Designing a minibinder against a CPCC domain protein

The target is a cysteine-rich CPCC domain-containing protein from Rhizobium fredii, possibly just one domain of it. Its site combines a helix near the N-terminus, a strand bearing a tryptophan among glutamates, and a glycine-rich loop.

Target sequence: MTGKGVQYFNLAASAASRRVEKDGYFACPCCDSYSLTEAGEWEICNVCGWEDDPAQEAVSDLAGGANKVSLLLARENYRLSGCSDPQKLNQRPKLP

Starting binder, 63 residues with three helices: QNNMSRAFRRMLKAIIEKIIETSSSTTTIKEKLKAEIKILKKMKSEEAKSAVNILKGYLKILQ

Computed backbone of the complex, before any changes:
Amino acid sequence: MTGKGVQYFNLAASAASRRVEKDGYFACPCCDSYSLTEAGEWEICNVCGWEDDPAQEAVSDLAGGANKVSLLLARENYRLSGCSDPQKLNQRPKLP
Amino acid sequence: QNNMSRAFRRMLKAIIEKIIETSSSTTTIKEKLKAEIKILKKMKSEEAKSAVNILKGYLKILQ
């Protein structure tokens, strides 16, 4: 009962500490672009729009943190549309 | 396009880490998250609004 909520946040801290920095950047968990300057600090990826929520990175099927969609769903959305959340895609203007 | 500055994100991370460190139950985590939401709402900045949305999301998850 009490362990599940605490476990989510303990897993988040542990997962964030294991992320690898390359040349001053961290990979976005959703799209793998090296677009983030910190790990696990809710930074918005400028490639796919994923907000780097450490709870959702650690528990990849968790919806409703900084992002409405889970990381697993966001990865699929990115693969299909180039965007972590398809609601944002529906508002995208047409390109010339 | 980041609604929260690096300094603000680091502050938010420290707040959440303190809540986790000082809480042994989901009920206590919820209580402390609600208290932080009240404080952040008083700030009325865009980055505080972004933090409030994140913490409200966590409350829904902990339901």

All structures and binding changes here are computed predictions, not measurements. Each round makes replacements in the binder's parent sequence, the best design so far.

1. Does K to Y at position 13 hurt binding? Result: Yes, predicted binding falls sharply. In the parent, K13 on helix 1 lies against target E41 and W42 and forms a salt bridge with E41. The variant cannot be placed reliably, plausibly because tyrosine lacks the positive charge that suits this acidic patch.

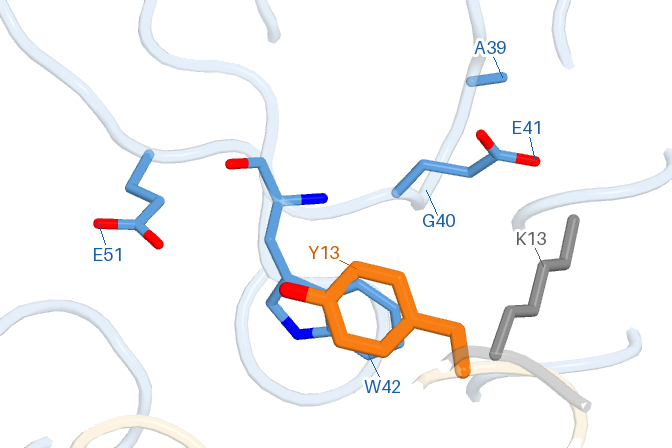
K to Y at position 13, overlaid on the parent's pose, with the old side chain gray, the new one orange and target residues, including E41 and W42, blue. The close-ups each come from a single predicted structure, whose polar contacts are dashed; the description keeps to bonds found in a majority of the models.

2. If only improvements are worth keeping, does G to H at position 57 qualify? Result: It doesn't; predicted binding goes down. The helix 3 glycine only grazes target G64 and G65, whereas histidine hydrogen-bonds to their backbone. Binder Y58 meanwhile trades target G65 for A55, suggesting that added bulk disturbs the neighboring fit.

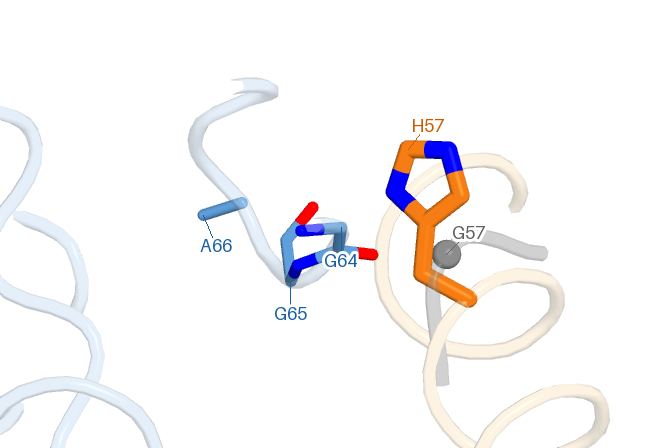
G to H at position 57, beside target G64, G65 and A66.

3. Is I to A at position 54 beneficial, detrimental or neutral? Result: Strongly beneficial in the prediction, and this becomes the parent sequence. Alanine on helix 3 keeps contact with target W42 but gives up A66. Binder N3 gains a hydrogen bond to target E51, and binder R9 and I20 reach target W42 and A13, respectively. The smaller side chain may let the binder settle better, despite losing its R9 salt bridge and Y58 hydrogen bonds.

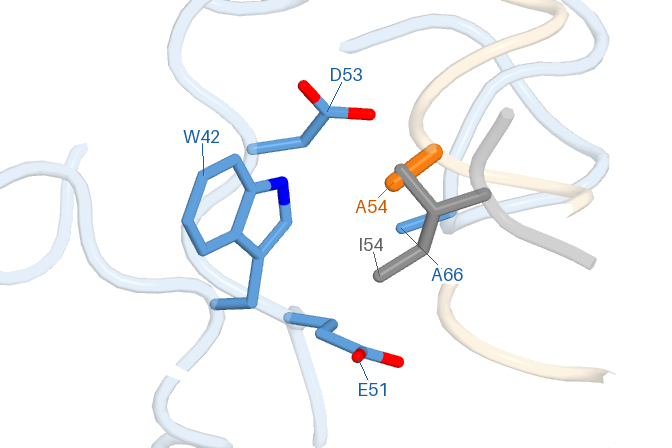
I to A at position 54, with target W42, E51, D53 and A66.

4. Do R to K at position 6 and Y to W at position 58 compromise binding? Result: Yes, modelled binding is compromised. Lysine preserves the salt bridge to target E38. Tryptophan keeps tyrosine's contacts with target F9, A12 and A55 and adds A13 and P54, so the contacts offer no clear explanation.

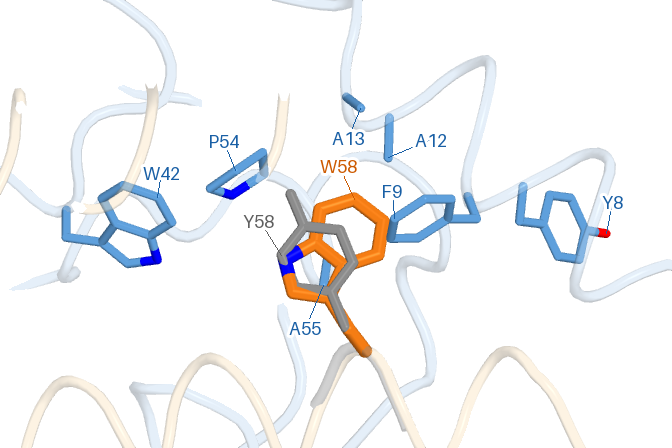
Y to W at position 58, with target F9, A12, A13, P54 and A55.

5. Does a variant with N to L at position 2, L to A at 12, I to T at 20 and N to S at 53 at least match the parent? Result: No, it is predicted to fall far short. No dependable pose emerges. In the parent, N2 hydrogen-bonds to the target's I44 backbone, L12 covers target W42, and I20 meets target F9 and A13. Reduced hydrophobic coverage may contribute, but no replacement is isolated.

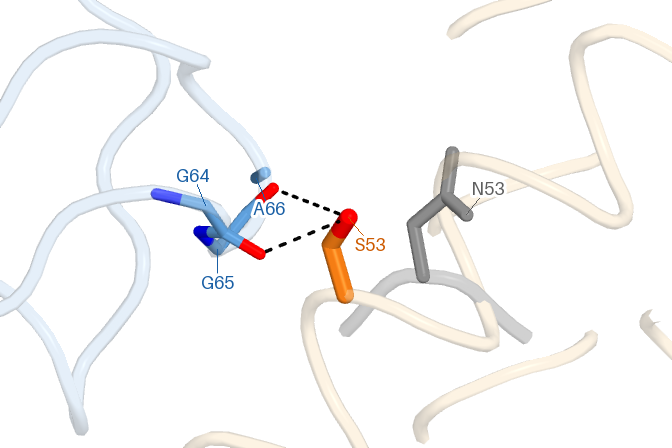
N to S at position 53, near target G64, G65 and A66.

6. What is the net effect of N to Y at position 2, L to G at 12, I to M at 16 and K to L at 60? Result: A large net loss in predicted binding. The binder's placement becomes uncertain. Its L12 and I16 normally touch target W42, while its K60 hydrogen-bonds to the backbone of target A63 and G64. Glycine might both uncover the tryptophan and loosen helix 1, though any of the four could matter.

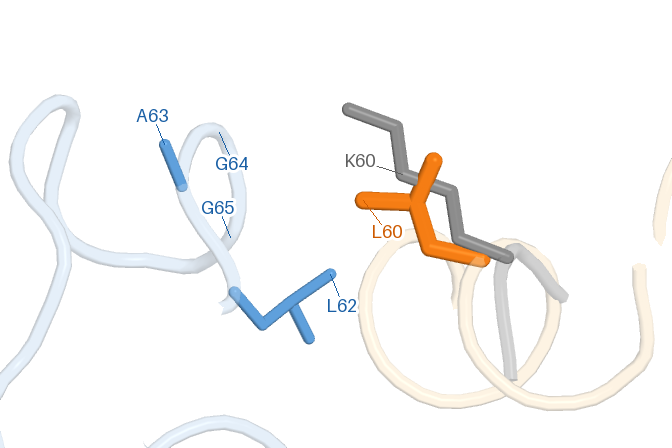
K to L at position 60, near target L62, A63 and G64.

7. Do I to V at position 20 and N to K at position 53 hurt binding? Result: No, they help predicted binding, and both carry forward. Valine retains target F9 and releases A13, which binder I16 takes up in place of target W42. Binder L33 also reaches F9, while position 53 stays peripheral. Repacking along the target helix may be responsible, but the two effects cannot be separated.

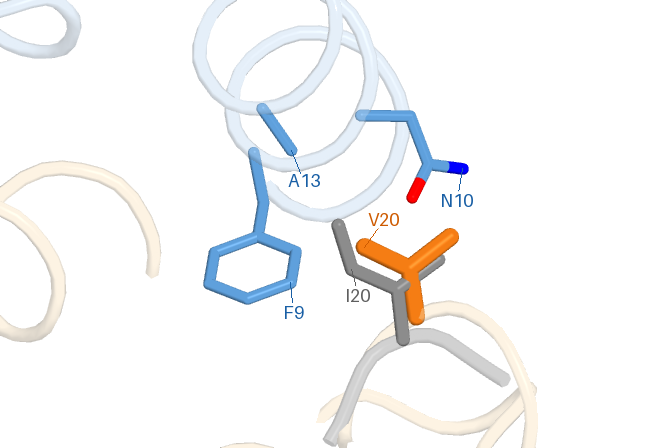
I to V at position 20, with target F9, N10 and A13.

8. Does K to E at position 34 qualify as an improvement? Result: It doesn't; computed binding is essentially flat, and the parent stays. Neither side chain on helix 2 makes lasting contact with the target, which probably explains why reversing the charge matters little.

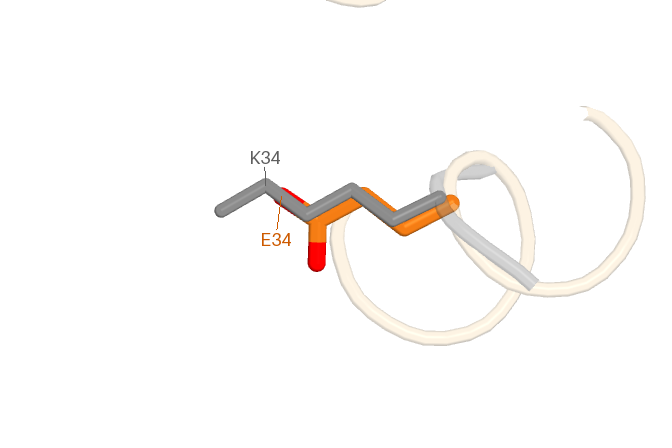
K to E at position 34, with no target residue close enough to draw.

9. Which label fits L to E at position 12: beneficial, detrimental or neutral? Result: Severely detrimental to predicted binding. Leucine rests against target W42, and with glutamate no convincing complex forms. A carboxylate is probably a poor partner for an aromatic ring already flanked by acidic residues.

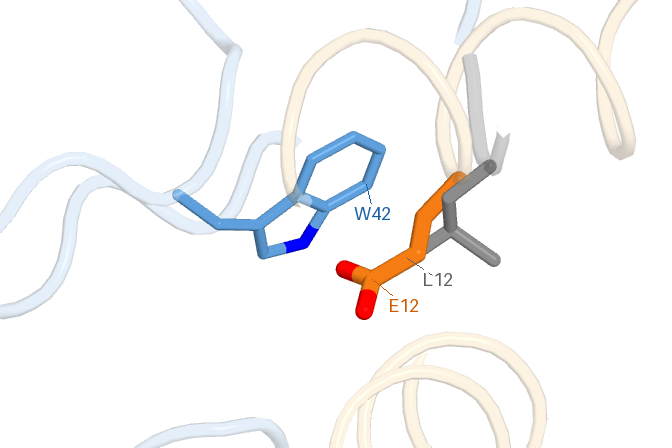
L to E at position 12, overlaid on the parent's pose beside target W42.

10. Does Q to Y at position 1 compromise binding? Result: Yes, binding is expected to weaken. Both versions of the binder's first residue merely brush target I44, so the contacts leave this loss unexplained.

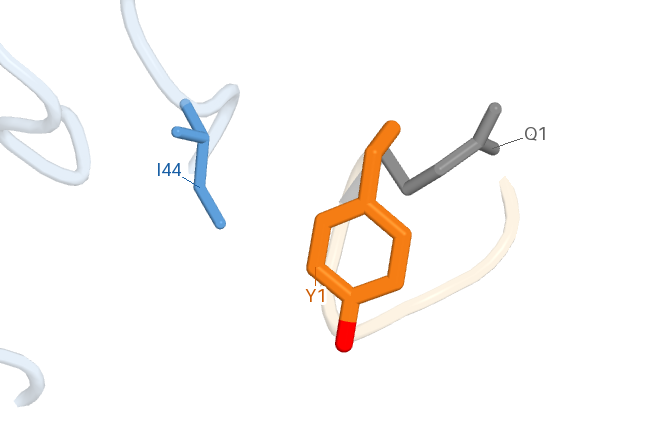
Q to Y at position 1, near target I44.

11. With the parent as the bar, do I to L at position 29 and G to L at position 57 clear it? Result: No, modelled binding falls far short. Binder L29 keeps target F9 but loses V6, and binder L57 presses against target A55 and L62. Binder N2 and N3 lose their hydrogen bonds to target I44 and E51. As in round 2, crowding at position 57 is plausible, although position 29 may contribute.

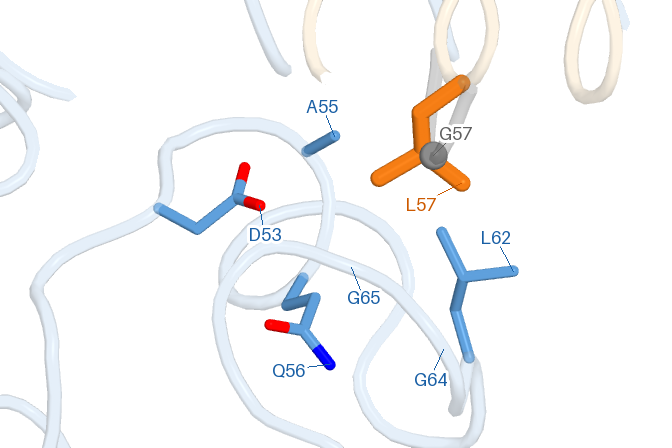
G to L at position 57, with target A55, L62, G64 and G65.

12. What is the net effect of M to E at position 4? Result: A steep loss in computed binding. Methionine in the binder's opening loop lies against target W42, whereas glutamate finds no stable partner. The hydrogen bonds from binder N2 and N3 also disappear, suggesting that the acidic surface repels the altered loop.

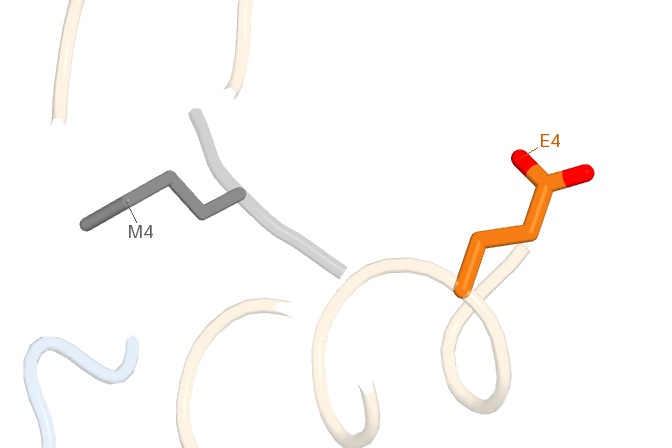
M to E at position 4, with the old binder overlaid on the new pose and no target residue close enough to draw.

13. Do R to E at position 6, S to F at 24, K to E at 53 and Y to R at 58 hurt binding? Result: Yes, predicted binding suffers badly. The variant has no trustworthy pose. Glutamate at position 6 would likely repel target E38, arginine's salt-bridge partner, and position 58 loses the ring that meets target F9, A12 and A55. Positions 24 and 53 make only glancing contact in the parent but cannot be ruled out.

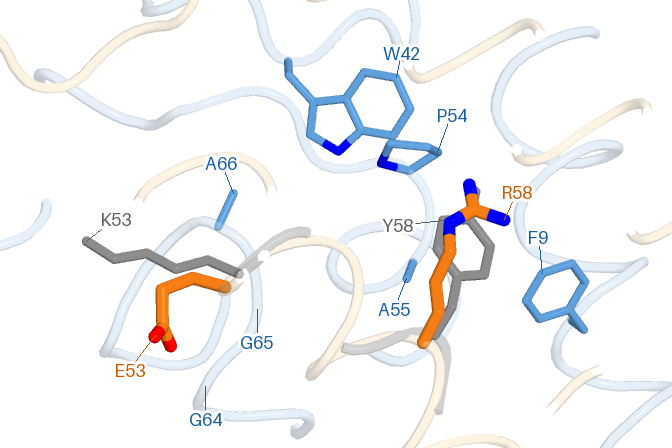
Y to R at position 58 and K to E at position 53, with target F9, W42, A55 and G65.

14. Do K to F at position 53 and A to T at position 54 earn a place? Result: They don't; predicted binding drops steeply. Phenylalanine engages target A66 and K68, and position 54 leaves target W42 for G65 and A66. The pose shifts, and binder N3 loses its bond to target E51. This fits a preference for a small residue at 54, though phenylalanine may share the blame.

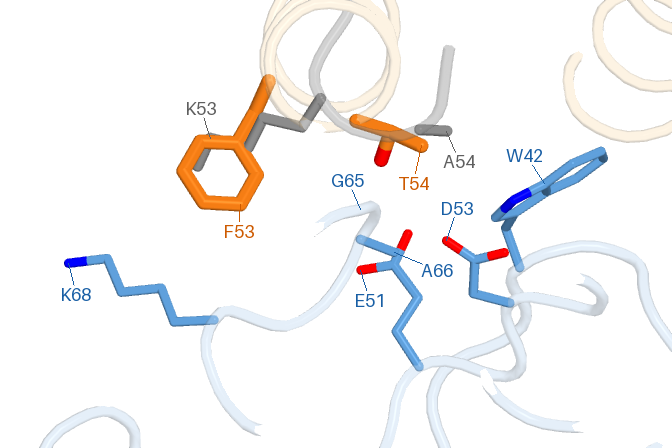
A to T at position 54 and K to F at position 53, with target W42, G65, A66 and K68.

15. Taken together, are R to K at position 6, T to D at 26, I to M at 29 and Y to W at 58 beneficial, detrimental or neutral? Result: Beneficial in the prediction, and all four enter the parent sequence. The pose shifts. Where threonine skims target V6, aspartate hydrogen-bonds to the backbone of target K4 and G5, plausibly capping that helix. Methionine takes position 29 from target V6 and F9 to G5, tryptophan adds target Y8, and lysine keeps the bridge to target E38. The replacements at 6 and 58 lose ground in round 4, so their value appears to depend on context.

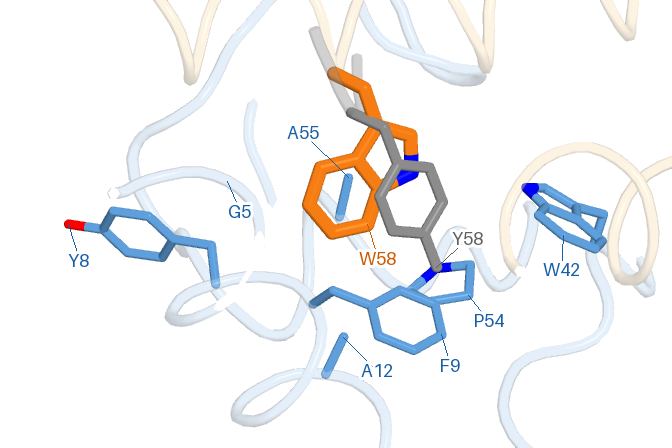
Y to W at position 58, with target Y8, F9, A12 and A55.

16. Do D to N at position 26 and W to G at position 58 compromise binding? Result: Yes, modelled binding is heavily compromised. Asparagine loses the backbone hydrogen bonds to target K4 and G5. Glycine gives up tryptophan's packing against target Y8, F9, A12 and A55, leaving only faint contact with Y8. Either loss could loosen the hold on the target's first helix.

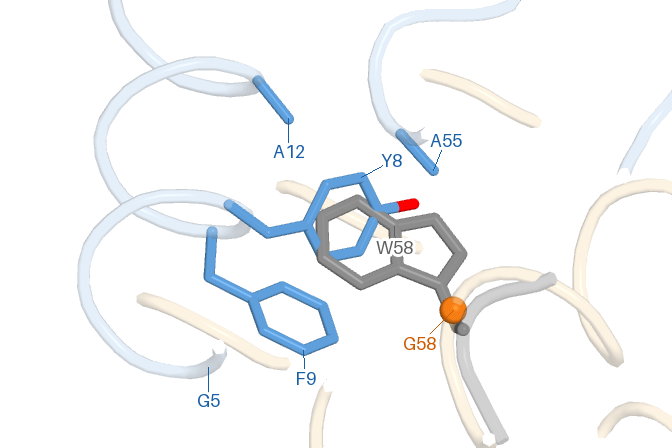
W to G at position 58, with target Y8, F9, A12 and A55.

17. Is a variant with K to E at position 13 and I to V at position 61 at least as good as the parent? Result: No, it is predicted to be far worse. No reliable bound arrangement appears. Glutamate would face target E41 with a like charge, removing the same salt bridge as in round 1. Valine also shortens a side chain that touches target Y8, A55, V59 and L62, so both may contribute.

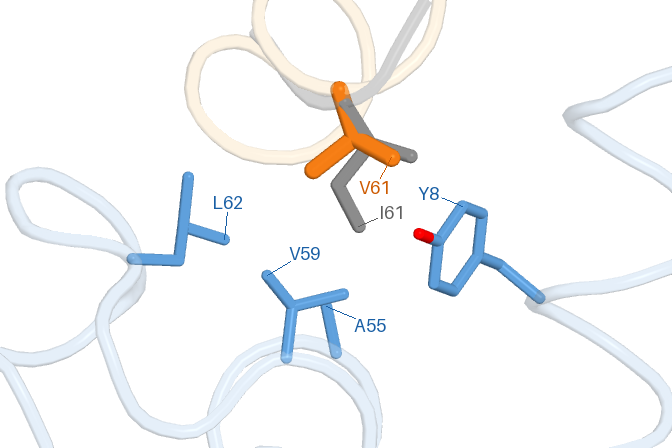
I to V at position 61, overlaid on the parent's pose near target Y8, A55, V59 and L62.

The best design comes from round 15 and includes the replacements from rounds 3 and 7. It has a confidently modelled interface and is predicted to bind far better than the start.

Final sequence: QNNMSKAFRRMLKAIIEKIVETSSSDTTMKEKLKAEIKILKKMKSEEAKSAVKALKGWLKILQ

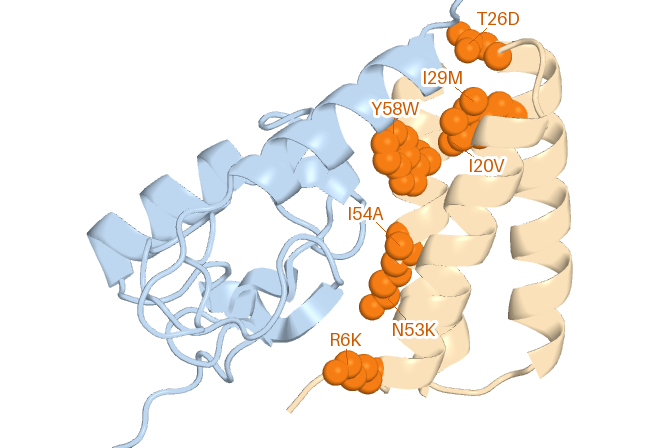
The final complex, with the target pale blue, the binder pale orange and side chains that differ from the start as orange spheres.

The predictions favor hydrophobic cover for two aromatic patches. Binder M4, L12, I16 and a small A54 surround target W42, while binder I16, V20, W58 and I61 cover the patch formed by target Y8 and F9. Positive side chains at binder positions 6 and 13 pair with target E38 and E41. Hydrogen bonds secure the edges: binder N2 and N3 to target I44 and E51, binder K60 to target A63, and binder D26 to the start of the target's first helix. Binder K6, D26, M29 and W58 are supported as a set.

The predictions argue against acidic residues at binder positions 4 and 12, losing the positive charge at 13, and added bulk at 54 or 57. Extra contacts at one position do not ensure better predicted binding, so judge each replacement by what happens across the whole interface.